# Side-chain variants of a minibinder against a phage head-tail adapter protein

The surface covered by this binder consisted of β-strands and adjoining loops, with hydrophobic, polar and charged side chains lying close together. It belonged to a phage head-tail adapter protein from Hyphomicrobiales, and the 73-residue minibinder lay across it with its first and second helices. All structures and binding outcomes described here were predicted by computation, and none came from an assay.

Target sequence: MTARVFAPLPRILTRTFRETAPAVWLRHRDDGSTASDELVVRFHQATEEVDADGFVQQSGKPTAVCAKADALRLEPSRASGKAEAIFRNDGRDELIIDGRSYDVESCSHDGYGLLTLKLIG

Starting binder sequence: SNEKRREAKAERRLKMLNDEYEELKKTPDEPESRAKIRRIIKMIEMLIKNGGIPESKLKDHEEIKSKFEELLQ

Co-folded model of the target and the binder:
Amino acid sequence: MTARVFAPLPRILTRTFRETAPAVWLRHRDDGSTASDELVVRFHQATEEVDADGFVQQSGKPTAVCAKADALRLEPSRASGKAEAIFRNDGRDELIIDGRSYDVESCSHDGYGLLTLKLIG
Amino acid sequence: SNEKRREAKAERRLKMLNDEYEELKKTPDEPESRAKIRRIIKMIEMLIKNGGIPESKLKDHEEIKSKFEELLQ
Repeated sequence: MTARVFAPLPRILTRTFRETAPAVWLRHRDDGSTASDELVVRFHQATEEVDADGFVQQSGKPTAVCAKADALRLEPSRASGKAEAIFRNDGRDELIIDGRSYDVESCSHDGYGLLTLKLIG
Repeated sequence: SNEKRREAKAERRLKMLNDEYEELKKTPDEPESRAKIRRIIKMIEMLIKNGGIPESKLKDHEEIKSKFEELLQ
């Protein structure tokens, strides 16, 4: 076993800007309508870390974490599917965070009510 | 290319914004609609400020922003 997952203190500091920010979630609904709402996210910009060999080469993509309950409060129609389908990589969802536009590449659920969105800038 | 992808995203956004405009203009005086209109305007302003809109789509975004602003008057 090795510490690939190592939690390097220096990396925590370089990533400490885990910013809680309101995102604008712009979305297309199945009934043809559109919606935009503020969604609170914890945004992590992609960091290029060549650590030690680095290799904690994170996803290399920015990520946003939000509460599943918040997403479903804003868009109840998505409650009937799997949590990982609340956000999809099909152009229906756009997140605008700090004035920058992102598509969603994938959505994962931690089993405890947090959704992690891998974003495409 | 990255520029083509950003242009496609901007075009999808414009379609969604136009659809939302057509819906919101039906109830421009409702408090909930007005709050959403202001939020949309702010979102567009931030995209413009931060260079998040390809040059080829800037005029279209300014135009739809102006349409939302008219709903507030």

Each variant carried one mutation in the binder and was compared with the running best, which at first was the starting design.

## 1. Arg13Ala

Arg13, in helix 1, lay against target Leu26, formed a salt bridge with target Glu94 and hydrogen-bonded to target Ser101. With alanine in its place, the binder was predicted to fall far short of the running best. No reliable binding pose emerged, probably because a methyl group could supply neither the reach nor the charge of arginine.

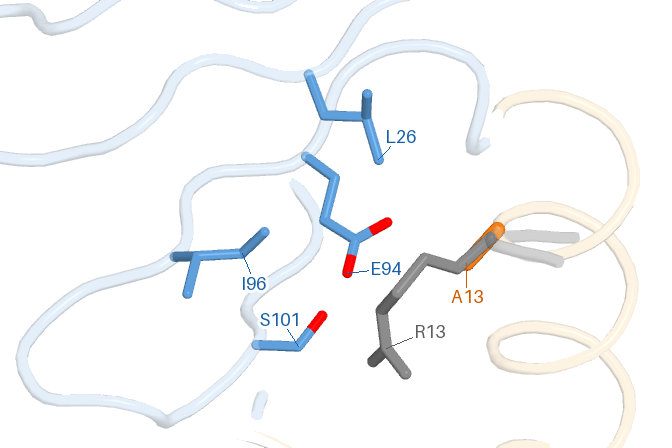
Arg13Ala, with the old side chain in gray, the new one in orange, and target Leu26, Glu94, Ile96 and Ser101 in blue. Dashes in these pictures mark polar contacts in a single prediction; the discussion ignores those that don't recur across predictions.

## 2. Arg12His

The neighboring Arg12 touched target Gly91 and paired with target Asp103. Introducing histidine sharply decreased the predicted affinity. The complex could not be modelled with confidence. Histidine, shorter and mostly uncharged, may have failed to maintain a salt bridge that mattered in this arrangement of the interface.

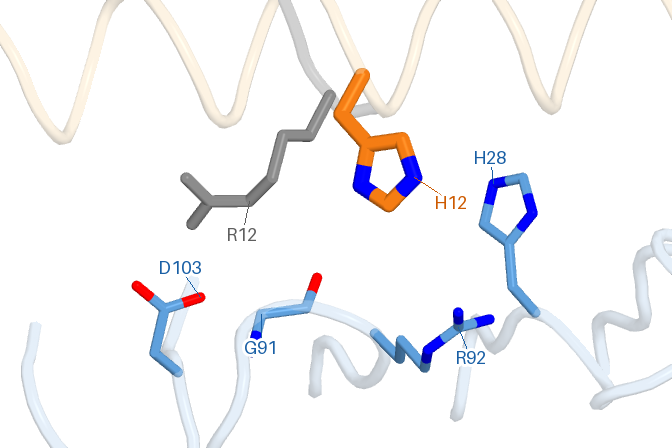
Arg12His beside target His28, Gly91, Arg92 and Asp103.

## 3. Glu23Arg

Glu23, farther along helix 1, had no steady contact with the target. The Glu23Arg variant looked like a far better binder in the prediction and became the running best.

Arg23 rested on target Ser33, while binder Glu20 left target Ala35 for a hydrogen bond to the backbone of target Thr34. A longer, positive side chain plausibly helped this part of the helix settle against the target. The gain came even though binder Lys36 approached the like-charged target Arg29, and packing against target Gly91 and Glu38 was lost.

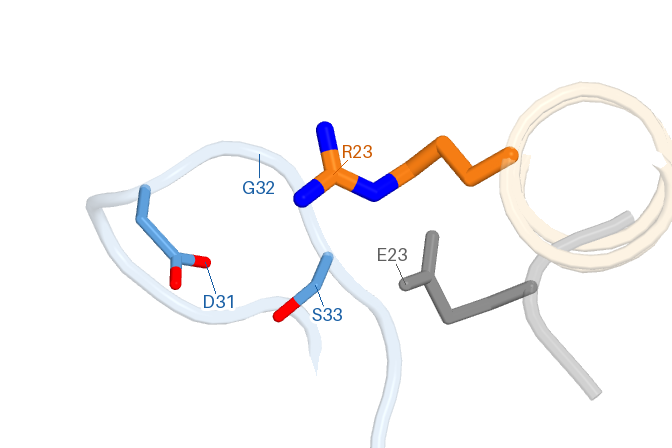
Glu23Arg beside target Asp31, Gly32 and Ser33.

## 4. Arg39Met

In helix 2, Arg39 now formed a salt bridge with target Asp37 and a hydrogen bond to the backbone of target Ser36. The net result of Arg39Met was poorer predicted binding. Methionine lay against target Ser36 and Glu38, but in this background its packing apparently did not make up for the lost polar interactions.

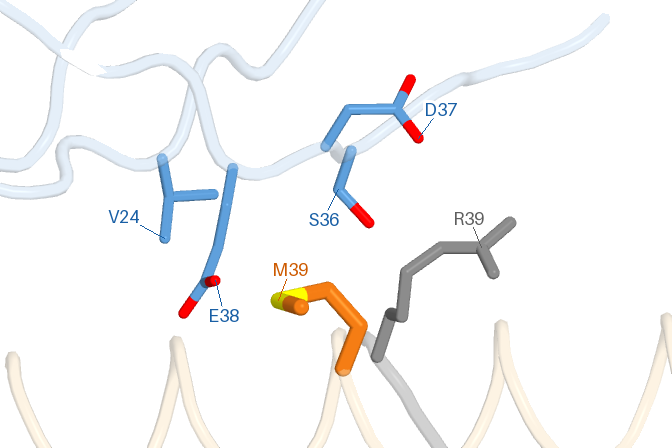
Arg39Met beside target Val24, Ser36, Asp37 and Glu38.

## 5. Ile40Leu

Ile40, also in helix 2, only grazed target Ser36. Taken on its own, Ile40Leu appeared to favor binding in the model, and it was carried forward. Leucine brushed both Leu26 and Ser36 of the target, while binder Met16 lost a backbone hydrogen bond to target Thr34. Moving the side-chain branch outward may have eased the fit, but such faint contacts did not clearly explain the gain.

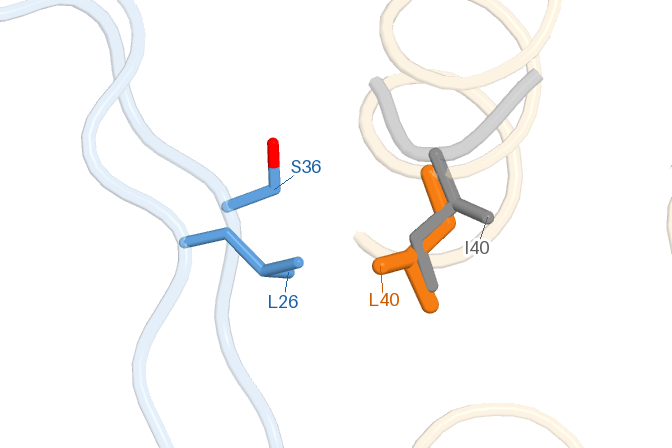
Ile40Leu beside target Leu26 and Ser36.

## 6. Met16Gln

Met16, in helix 1, nestled against target Arg27, His28 and Thr34. The Met16Gln variant seemed, by prediction, to bind less strongly than the running best.

Glutamine touched target Leu26, His28 and Thr34 and hydrogen-bonded to the backbone of target Arg27. Elsewhere, binder Lys9 gained a salt bridge, but binder Arg23 lost its hold on target Asp31 and Gly32. The new bonds may not have repaid these losses and the cost of removing water from a polar amide.

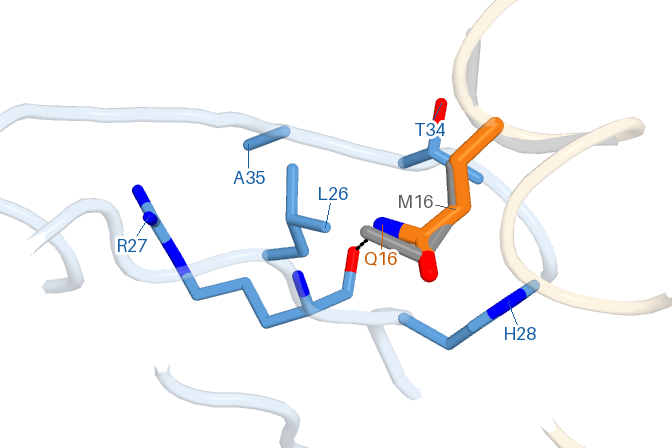
Met16Gln near target Leu26, Arg27, His28 and Thr34, with the old binder laid onto the new pose.

## 7. Leu47Phe

Leu47, in helix 2, made a hydrophobic contact with target Ile96. When phenylalanine was assessed there, the binder underperformed the running best by a wide computed margin. It had no dependable pose, which suggested that the site could not accommodate a large, rigid ring, even a hydrophobic one.

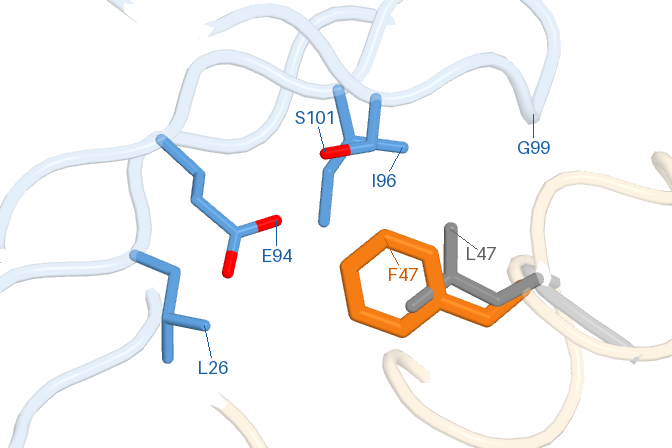
Leu47Phe laid onto the earlier design's pose, near target Leu26, Ile96 and Gly99.

## 8. Arg13Asn

Binder Arg13 still engaged target Leu26, Glu94 and Ser101. Introducing asparagine greatly decreased the expected affinity, and the binder could not be placed reliably. As with alanine, the likely deficits were length and positive charge, for which a short hydrogen-bonding group was no substitute.

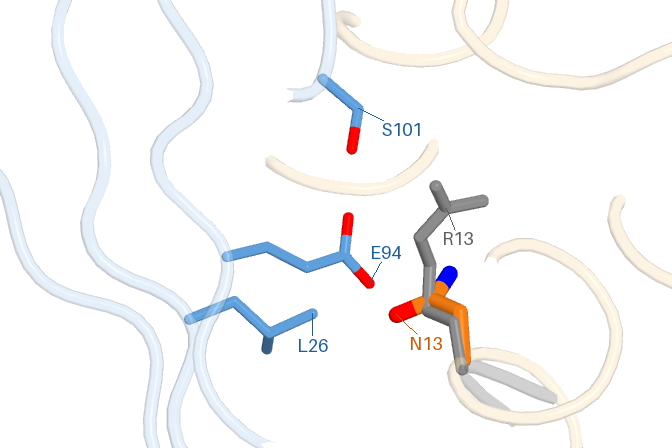
Arg13Asn laid onto the earlier design's pose, near target Leu26, Glu94 and Ser101.

## 9. Leu47Lys

Lysine was next placed at position 47, where leucine met target Ile96. This variant looked like a far worse binder in the calculation, which yielded no trustworthy pose. Pressing a charge against a hydrophobic side chain was probably costly. Together with the phenylalanine result, this pointed to a need for both nonpolar character and moderate size.

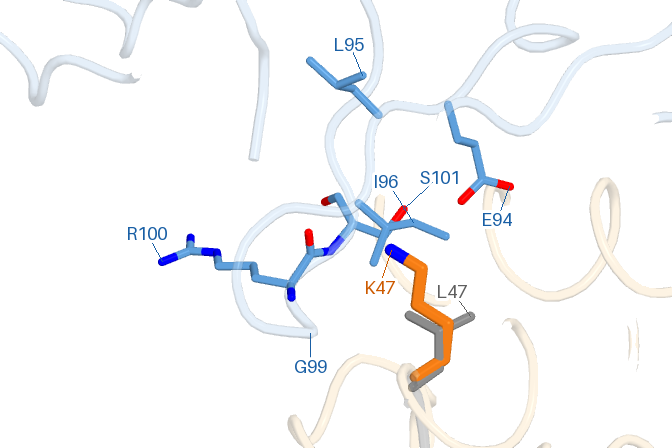
Leu47Lys laid onto the earlier design's pose, near target Ile96, Gly99 and Arg100.

## 10. Lys9Phe

Lys9, in helix 1, lay along target Glu94 and Ser101 and hydrogen-bonded to that serine's side chain and backbone. The Lys9Phe variant seemed to bind less strongly than the running best in the model.

The pose shifted, leaving the ring against target Gly91, Glu94 and Asp103, and binder Arg5 replaced binder Arg12 as the salt-bridge partner of that aspartate. Phenylalanine probably suffered from offering neither side-chain hydrogen bonds nor a complementary charge to this acidic patch.

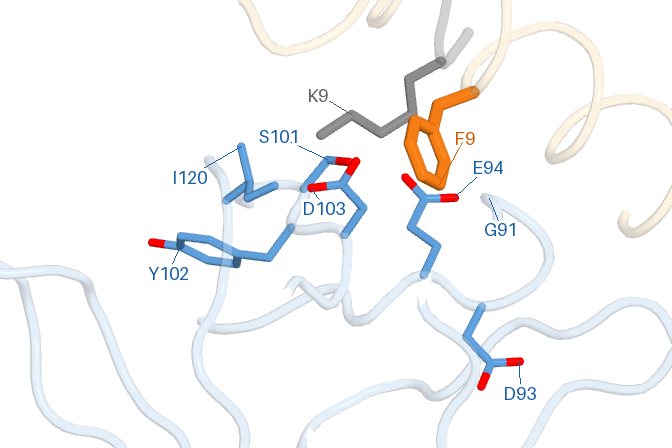
Lys9Phe beside target Gly91, Glu94, Ser101 and Asp103.

## 11. Met16Val

Binder Met16, still in contact with target Arg27, His28 and Thr34, was shortened to valine. By itself, this mutation was predicted to favor binding, and the variant became the running best.

Valine sat against target Leu26, His28 and Thr34 in a shifted pose. Binder Arg5 and Lys9 now formed salt bridges with target Asp103, although Lys9 loosened its contact with target Ser101. Binder Arg12 gave up that aspartate and bonded through its own backbone to target His28. A compact, nonpolar side chain may have seated the helix better than the longer methionine or the polar glutamine.

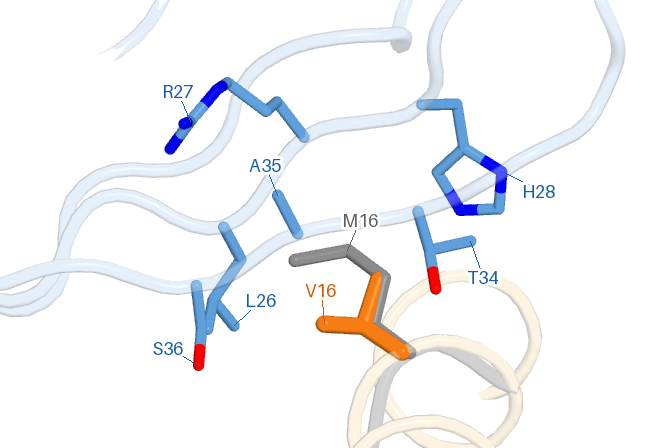
Met16Val near target Leu26, His28 and Thr34, with the old binder laid onto the new pose.

## 12. Arg5Gly

Arg5, near the start of helix 1, was now paired with target Asp103. On balance, Arg5Gly left predicted binding essentially unaffected, and arginine was retained. Glycine made no lasting contact, and binder Lys9 stopped packing against target Asp103. A salt bridge at the rim of an interface competes with water, which may explain why this one was dispensable.

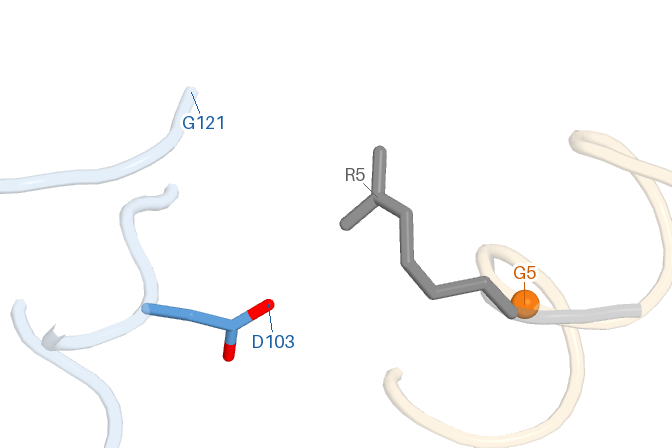
Arg5Gly beside target Asp103 and Gly121.

## 13. Lys15Gln

Lys15, in helix 1, leaned on target His28. Considered alone, Lys15Gln appeared neutral for computed binding and was not carried forward. Glutamine kept the same contact, which suggested that the positive charge contributed little there.

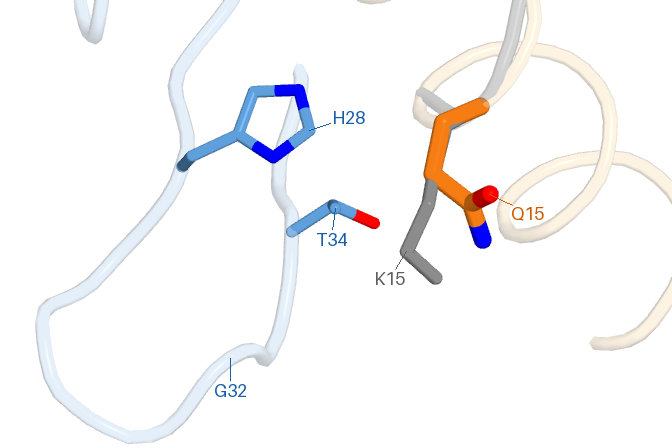
Lys15Gln beside target His28, Gly32 and Thr34.

## 14. Arg5Lys

Binder Arg5, salt-bridged to target Asp103, was exchanged for another positive residue. The Arg5Lys variant was predicted to bind about as strongly as the running best, which stayed in place. Lysine found no steady partner on the target, supporting the inference from glycine that this salt bridge added little.

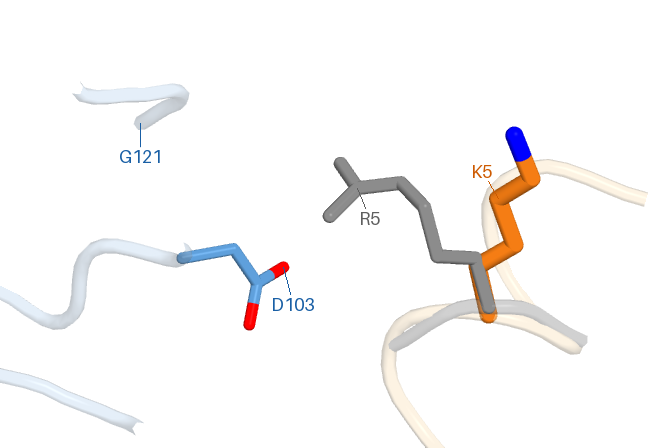
Arg5Lys beside target Asp103 and Gly121.

## 15. Arg39Leu

In the current pose, binder Arg39 lay against target Glu38 and formed a salt bridge with it. With leucine substituted, the modelled binder performed like the running best, and the mutation was not kept.

Leucine touched target Val24 and Glu38, and binder Met43 reached target Leu26, while binder Asp19 and Arg23 lost contacts with target Thr34. New hydrophobic packing may have offset the missing salt bridge. Methionine had not reached target Val24 and had fared worse, but it was tested in an earlier background, so the comparison was indirect.

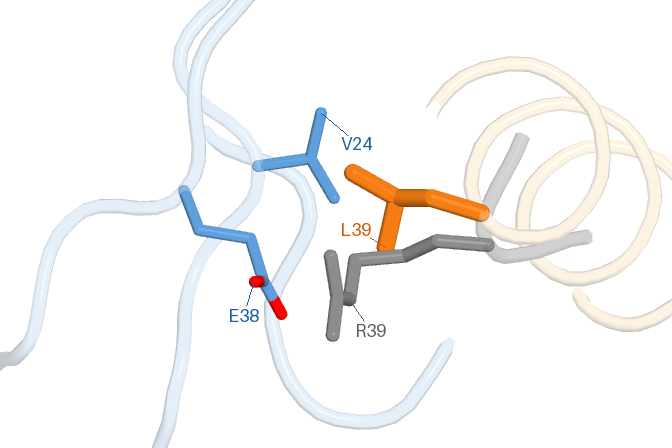
Arg39Leu beside target Val24 and Glu38.

## 16. Leu24Ser

Binder Leu24, in helix 1, made no persistent contact with the target. Introducing serine left the predicted affinity about the same, and the running best was unchanged. Serine did not engage the target either, as expected of a position outside the interface.

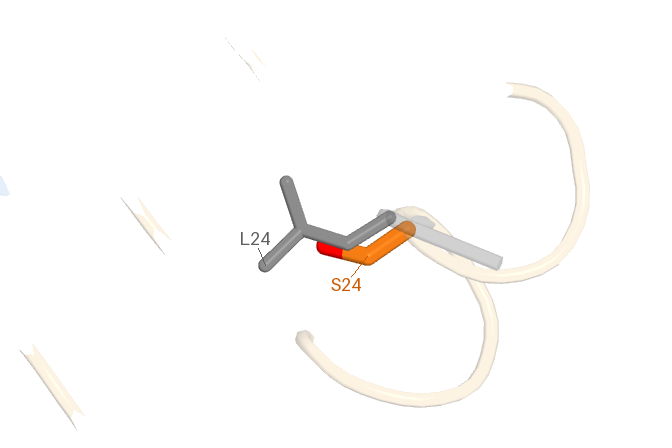
Leu24Ser, with no target residue close enough to be drawn.

## 17. Arg12Gly

Binder Arg12 now touched target His28 and Gly91, bonding through its backbone to the histidine and through its side chain to the glycine's backbone. The overall result of Arg12Gly was little change in predicted binding, and arginine stayed.

Glycine preserved the backbone bond to target His28. Binder Asn50 gained a hydrogen bond to the backbone of target Asp98, while binder Lys9 and Arg13 lost some packing. The contrast with Arg12His probably reflected context: histidine had been tested when Arg12 was paired with target Asp103, a role since taken over by binder Arg5 and Lys9. A poor fit specific to histidine also remained possible.

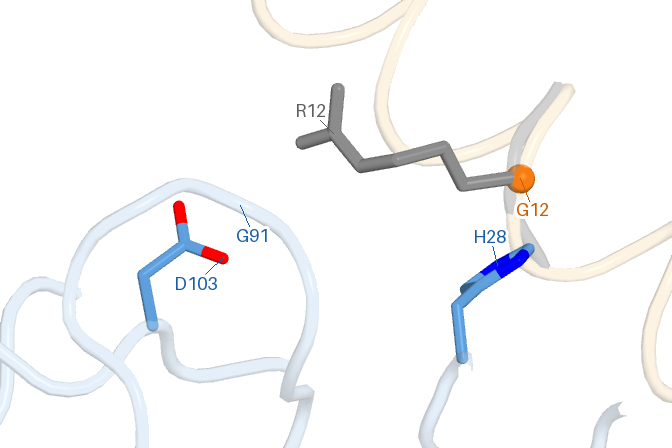
Arg12Gly beside target His28, Gly91 and Asp103.

## The final design and the target's preferences

The best design overall was variant 11, which combined Glu23Arg, Ile40Leu and Met16Val. It was predicted to bind far better than the starting design, and its interface was modelled with confidence.

Final binder sequence: SNEKRREAKAERRLKVLNDEYERLKKTPDEPESRAKIRRLIKMIEMLIKNGGIPESKLKDHEEIKSKFEELLQ

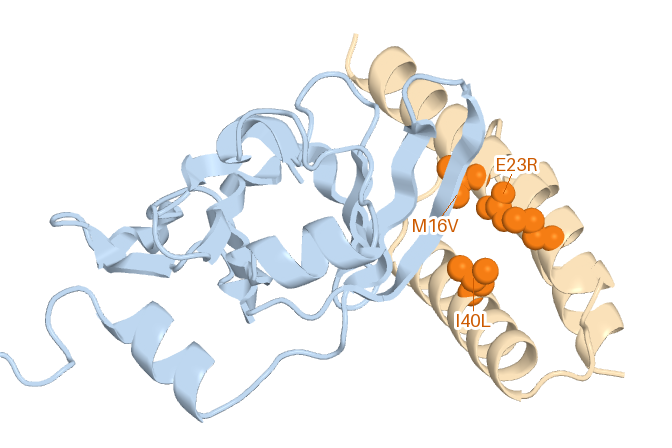
The final complex, with the target in pale blue, the binder in pale orange and the side chains that differ from the start as orange spheres.

The predictions favored an interface carried by a long, positive side chain at binder position 13, spanning target Leu26 and Glu94, and a medium-sized aliphatic one at position 47, against target Ile96. Around these, they preferred lysine at 9 for target Ser101 and its acidic neighbors, compact valine at 16 for target Leu26, His28 and Thr34, arginine at 23 to reach the target backbone, and leucine at 40.

In the final background, binder positions 5, 12, 15, 24 and 39 tolerated the mutations tried, although 12 and 39 had been sensitive to other substitutions earlier and would need reassessment after any shift in pose. The choices to avoid, according to the predictions, were short, uncharged residues at 13, an aromatic ring or a positive charge at 47, an aromatic ring at 9 and a polar amide at 16.